# Refining a minibinder against a Hafnia DUF7738 protein

The target is a DUF7738 domain-containing protein from Hafnia.

Target sequence, possibly a single domain: MRFELIPFVGLDSLPFGMLRQDVYSVLGEPNRIIKKHRNKLAQEVWYQVGIHLFFDGDFLDEINIFSSIGMSDEKNESSFVFSQYDIFCMPPHYIYSELCQLDGAPKKTVGITILLNLGMGLYGFDNHVLNGQDNRSFALYRKESMDDIIG

Starting binder: MIRLRLTNVSPDDPDRDRQYELVVDDDGAPMLIDLDDDGEPISVTVPPLDEPPDIDELVGLDPSSRLSFKLVR

Every structure here is computed, as is every judgment of binding drawn from it; nothing is measured.

## Step 1

The variant with the swaps R5Y, V9L and K70S is predicted to bind on par with the starting design, which remains the template, the best design so far. On the binder's first strand, Y5 finds target K40, while L9 keeps target H52 and F66 and adds V45. On the fifth strand, S70 gives up the lysine's salt bridges to target D61 and E62. Gains and losses may cancel.

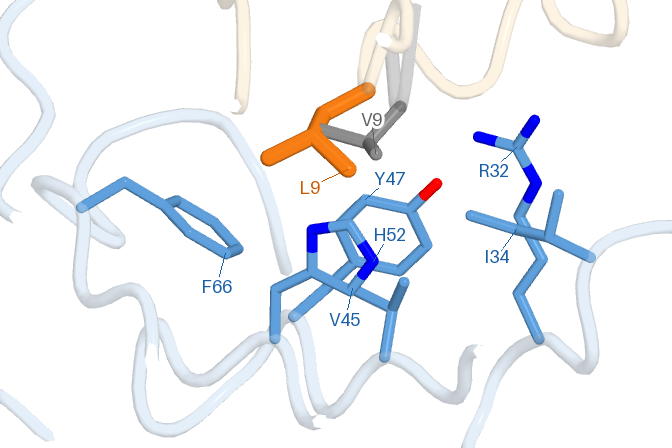
V9L beside target V45, Y47, H52 and F66, with the old side chain gray, the new one orange and the target's residues blue. Here and below, any dashes link polar atoms that lie close in one sampled model; the text goes by what most predictions agree on, which may be fewer bonds.

## Step 2

With R18Y, L22M and R66K, predicted affinity declines from the template's. Binder position 18 has no steady contact either way, and M22 meets target V110 as leucine does. On the fifth strand, K66 stays against target F66 but exchanges the arginine's hydrogen bonds to target S68 for one to N135. These modest shifts do not clearly explain the decline.

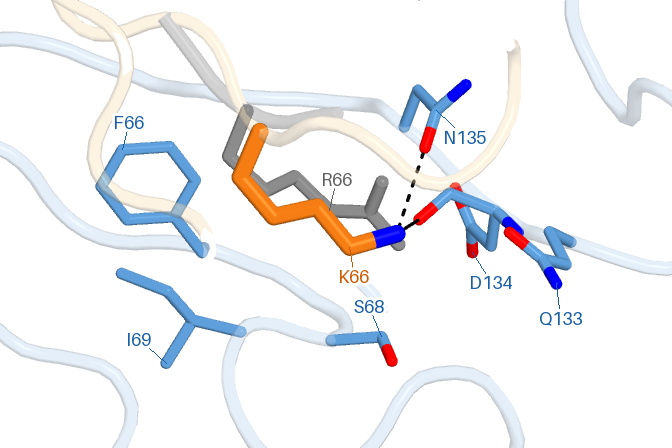
R66K among target F66, S68, I69, D134 and N135.

## Step 3

The binder bearing R5E, R18G and L67Y is expected to engage the target less tightly than the template does. E5 gains a salt bridge to target K40, but binder D17 loses its own to target R32. Y67 preserves a backbone hydrogen bond to target S137. G18 makes no steady contact, though glycine could loosen the second strand, where it sits.

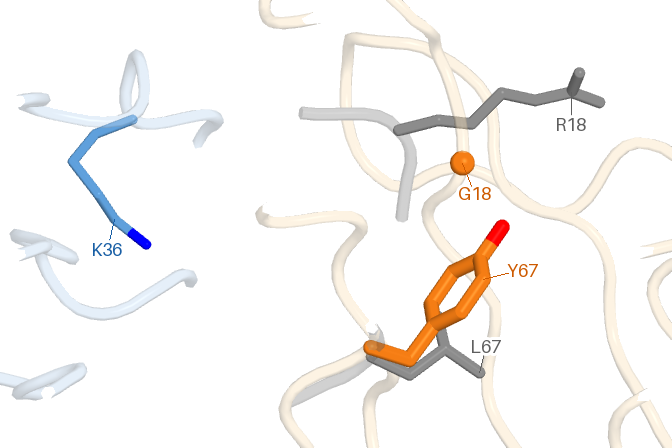
L67Y and R18G, shown with target K36.

## Step 4

Next comes the L4P, Q19R and L58Y variant, whose predicted binding is far weaker than the template's. No reliable bound arrangement emerges, so any explanation rests on the old contacts. Binder L4 lies against target I112, and proline there could disrupt the first strand. Binder Q19 lies against target K36, which might repel arginine. The helix residue L58 only grazes target V110.

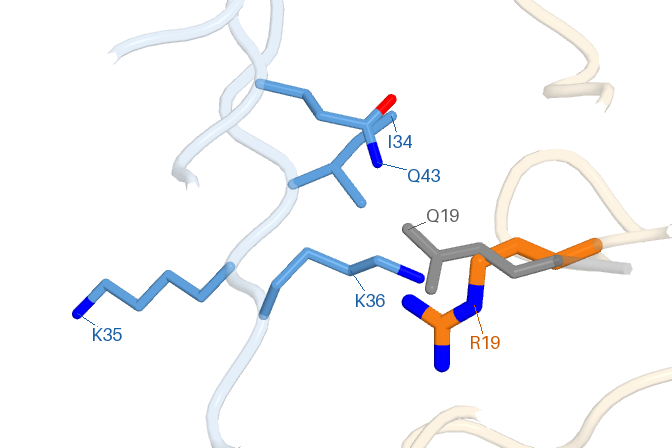
Q19R near target I34, K35, K36 and Q43.

## Step 5

For V24T, L61I and R66L, the affinity prediction is a large improvement over the template. T24 keeps the contact with target T109, and loop position 61 still has no steady partner. L66 abandons the arginine's hydrogen bonds and nestles against target Y47, F66 and G70. Leucine plausibly suits this aromatic patch better than a charged side chain does, although its contribution is not isolated. All three swaps enter the template.

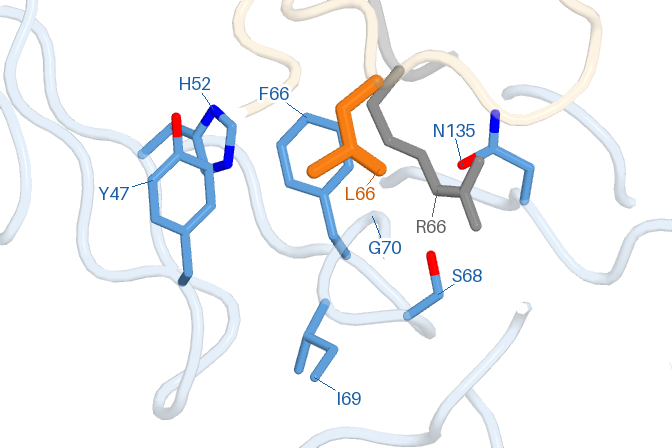
R66L among target Y47, F66, S68, G70 and N135.

## Step 6

A binder carrying P11D, D54W and L66F is modelled as holding the target about as tightly as the template, which stays unchanged. Binder positions 11 and 66 both lose target Y47, though the new phenylalanine retains target F66 and G70. W54, just before the binder's helix, gains target G111 and H128, perhaps compensating.

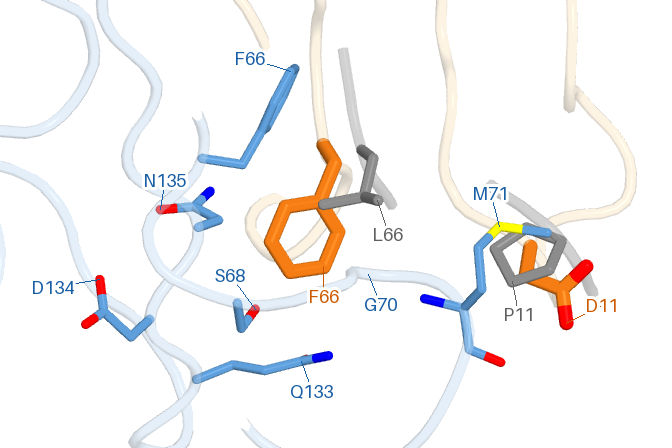
L66F and P11D near target F66, G70, M71, D134 and N135.

## Step 7

The variant assessed here has P52E, P63G and L71V, and its computed binding falls far below the template's. E52 loses the proline's contact with target V110, while G63 keeps a backbone hydrogen bond to target N135. On the fifth strand, V71 still touches target Y141 and I149 but loses S145 and the backbone bond to E62. Valine may be too short for this site.

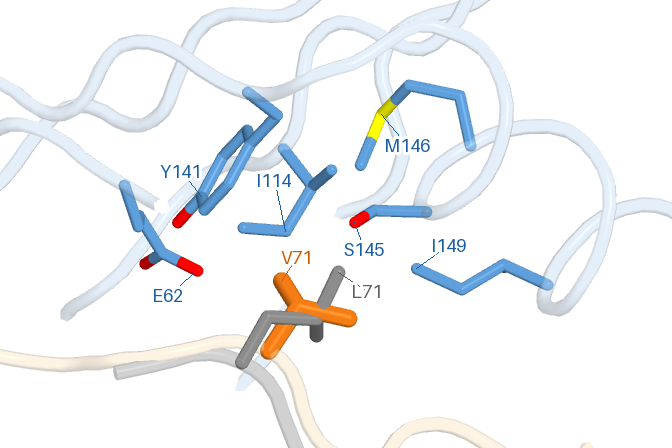
L71V beside target E62, Y141, S145 and I149.

## Step 8

T24Y, G39S and L66A bring a steep decline in predicted affinity relative to the template. Y24 only brushes target T109, and S39 loses the glycine's backbone hydrogen bond to target N39. A66 no longer reaches target Y47, F66 or G70, consistent with a methyl group being too small to cover that patch.

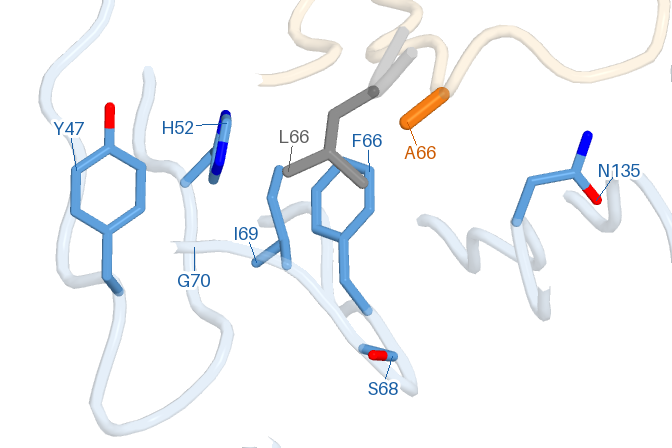
L66A with target Y47, F66, G70 and N135.

## Step 9

The binder with L4I, D38G and L66F is predicted to engage the target much less tightly than the template. I4 retains target I112, but G38 loses the aspartate's hold on the target loop from H37 to N39. Binder F66 now lies against target S68 and N135, away from the aromatic patch. Because L66F also appears in the tie of step 6, the accompanying swaps probably matter.

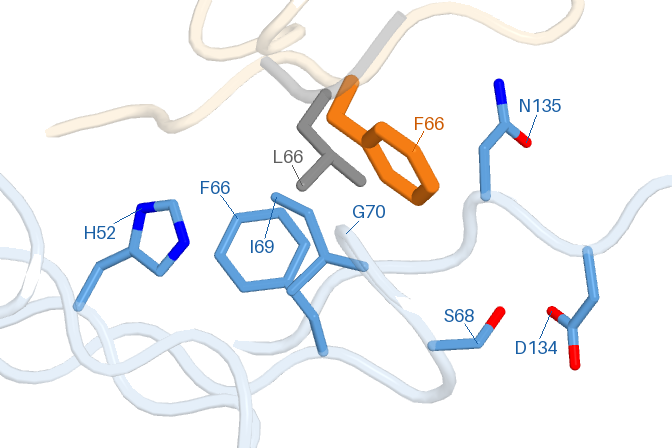
L66F near target F66, S68, G70 and N135.

## Step 10

In the Q19D, P63D and S64P variant, binding is expected to be far weaker than in the template. D19 forms a salt bridge to target K40 but loses the glutamine's packing and hydrogen bond with target L41. In the loop before the fifth strand, D63 bonds to target N131 and N135, and P64 meets target G70 and M71. These gains may not repay the loss at L41, which binder R5 also leaves.

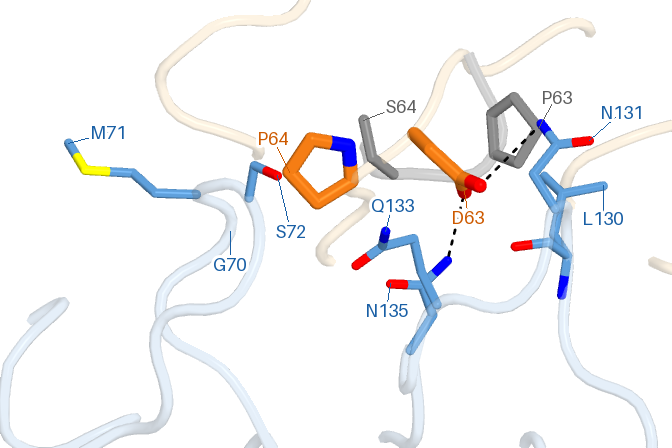
S64P and P63D beside target G70, M71, N131, Q133 and N135.

## Step 11

Predicted affinity with Q19M, D26N and D36Y drops sharply from the template's. M19 leaves target K40 and L41 for K36, and its side chain cannot replace the glutamine's hydrogen bond. Binder loop residues N26 and Y36 lose faint contacts with target K107 and K40, respectively. Removing acids near these lysines may also reduce electrostatic attraction.

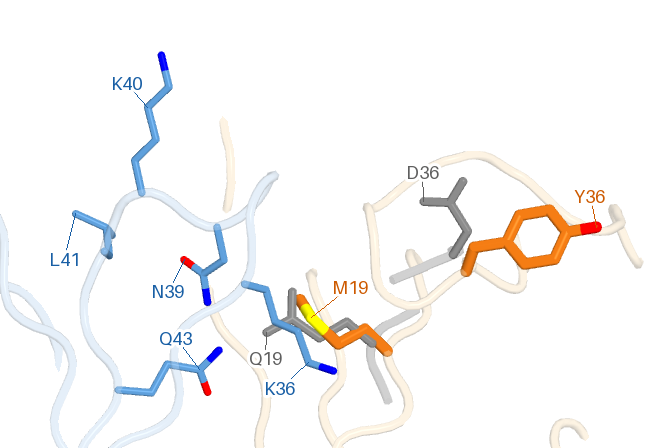
Q19M and D36Y near target K36, K40 and L41.

## Step 12

The binder bearing I2V, L22I and K70Y is computed to bind far less tightly than the template. Its placement on the target is uncertain. In the template, I2 touches target K107, I114 and I149, L22 meets V110, and K70 pairs with D61 and E62. Since step 1 tolerates losing those salt bridges, tyrosine's bulk or the altered hydrophobic side chains seem likelier causes.

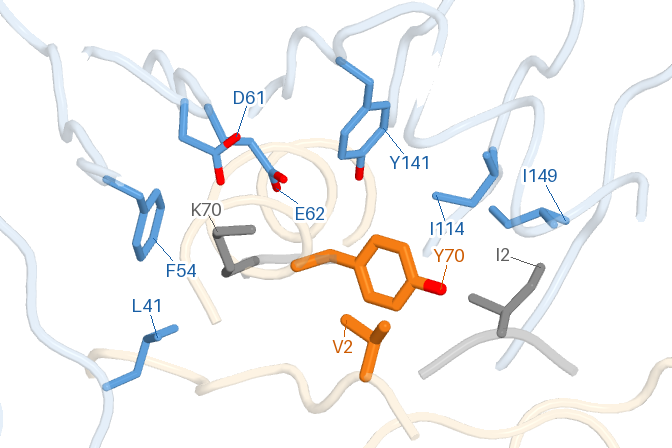
K70Y and I2V, laid onto the template's pose, with target F54, D61, E62, I114 and I149.

## Step 13

Here the variant carries R5K, D37E and D38E, and its predicted binding is weaker than the template's. K5 loses the arginine's hydrogen bond to target N39 and its contact with L41. E37 remains peripheral, while E38 gives up the aspartate's bonds to target H37 and N39. Every charge is conserved, which suggests that side-chain length and shape matter along this target loop.

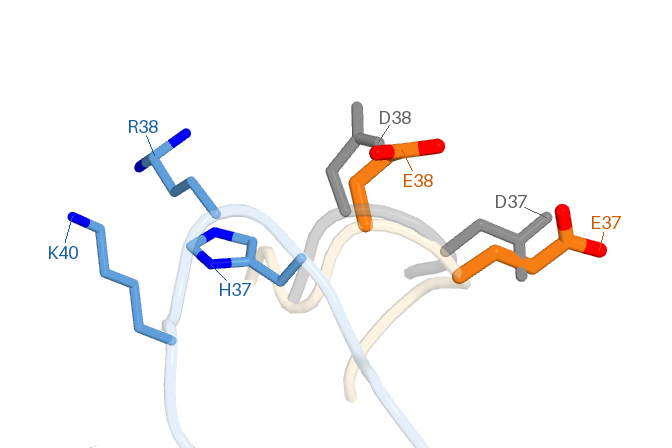
D38E and D37E beside target H37, R38 and K40.

## Step 14

D12R, E40A and S64N yield a predicted gain in affinity over the template. All three sit in binder loops. R12 rests against target M71, which the aspartate only skims, and A40 sheds a marginal contact with target N39. N64 forms a hydrogen bond to the backbone of target S72, perhaps because its amide reaches farther than serine's hydroxyl. The swaps share the credit and join the template together.

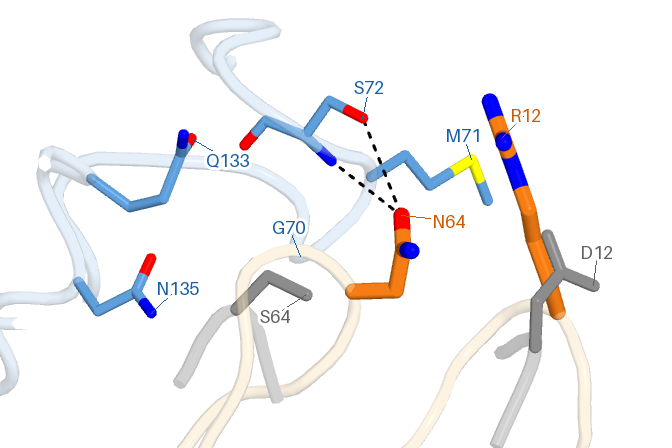
S64N and D12R near target G70, M71, S72, Q133 and N135.

## Step 15

A binder with Q19V, I55H and S68Q is expected to hold the target much more loosely than the template. No dependable complex is predicted. Valine cannot reproduce the hydrogen bond from binder Q19 to target L41, and histidine brings polarity where the helix residue I55 meets target V110 and G111. Glutamine may crowd the spot where binder S68 bonds to target Q43. Any of these could contribute.

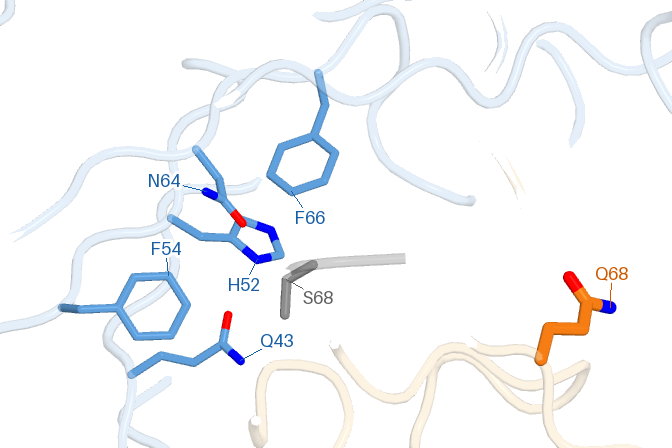
S68Q, laid onto the template's pose, among target Q43, H52, F54, N64 and F66.

## Step 16

For the L6V, N64G and L71A variant, modelled binding is far weaker than the template's. V6 loses a light touch on target I112, and G64 trades the hydrogen bond to target S72 for a backbone bond to N135. A71 keeps target E62, Y141 and I149 but misses S145. As in step 7, a smaller side chain may leave this site underfilled.

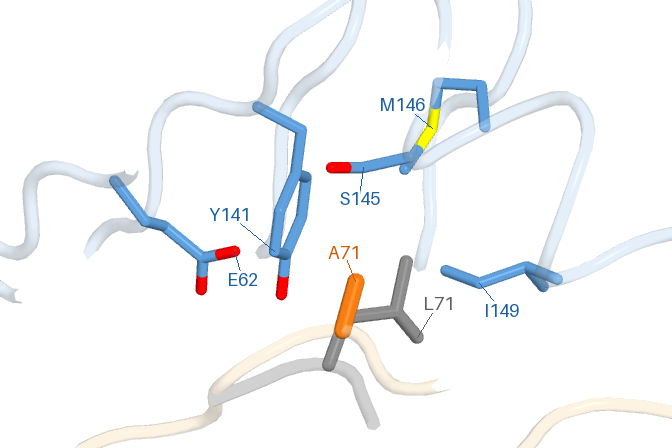
L71A beside target E62, Y141, S145 and I149.

## Step 17

With D54S, P63S and F69H, the affinity prediction is a decline from the template. S54 leaves target L130, and S63 bonds to target Q133 but loses the backbone link to S72. On the fifth strand, H69 gains a hydrogen bond to target S137 while losing G121, L122, Y123, F138 and A139. This largely nonpolar surface probably favors phenylalanine over a smaller, polar ring.

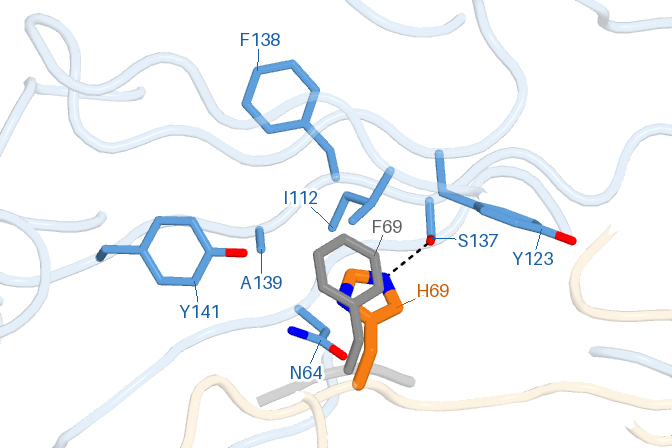
F69H among target I112, Y123, S137, F138 and A139.

## Step 18

The binder bearing P53D, D56S and R73P is predicted to engage the target far less tightly than the template. Position 53 is marginal with either residue. In the helix, S56 loses the aspartate's hydrogen bond to target Y123 and hardly reaches L130. At the binder's C-terminus, P73 cannot form the arginine's salt bridge to target D148. Either polar loss could contribute.

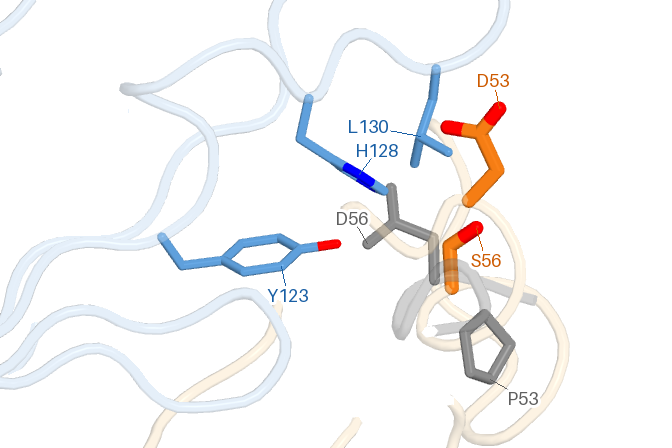
D56S and P53D near target Y123, H128 and L130.

## The resulting design

The best design is the template from step 14, carrying D12R, V24T, E40A, L61I, S64N and R66L. Its interface is confidently modelled, and its predicted binding is far stronger than the starting binder's.

Final binder: MIRLRLTNVSPRDPDRDRQYELVTDDDGAPMLIDLDDDGAPISVTVPPLDEPPDIDELVGIDPNSLLSFKLVR

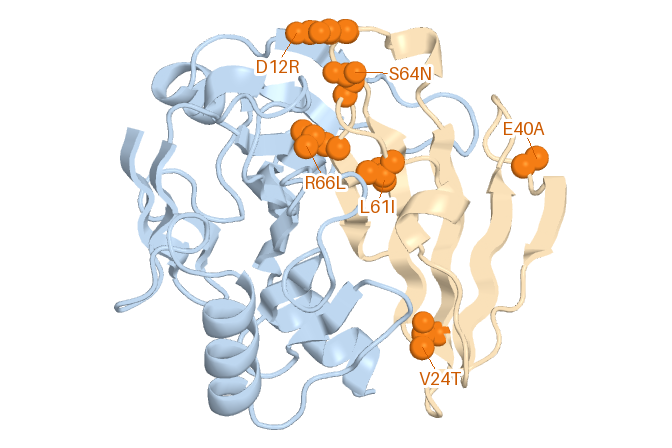
The whole final complex, with the target pale blue, the binder pale orange and side chains that differ from the start as orange spheres.

## What the predictions favor

Because the swaps come in groups, each preference is an inference. The predictions favor a binder whose fifth strand forms backbone hydrogen bonds to target E62, N64 and S137 while presenting substantial hydrophobic side chains. That means leucine at binder position 66 against target F66 and G70, phenylalanine at 69 against I112, Y123 and A139, and leucine at 71 against Y141, S145 and I149. Binder I2, L4 and I55 extend this packing across target V110, I112 and I114.

Around that core, the predictions favor polar side chains of the right length. Binder R5, Q19 and D38 hold the target segment from H37 to L41, binder D56 bonds to target Y123, and binder N64 reaches target S72. Binder R73 pairs with target D148. Binder K70 pairs with target D61 and E62, though one variant with serine there breaks even.

The changes to avoid are shrinking binder positions 66 or 71, making 69 polar, and replacing Q19 or D38. Neither a conserved charge nor a new salt bridge is enough to ensure that predicted binding holds.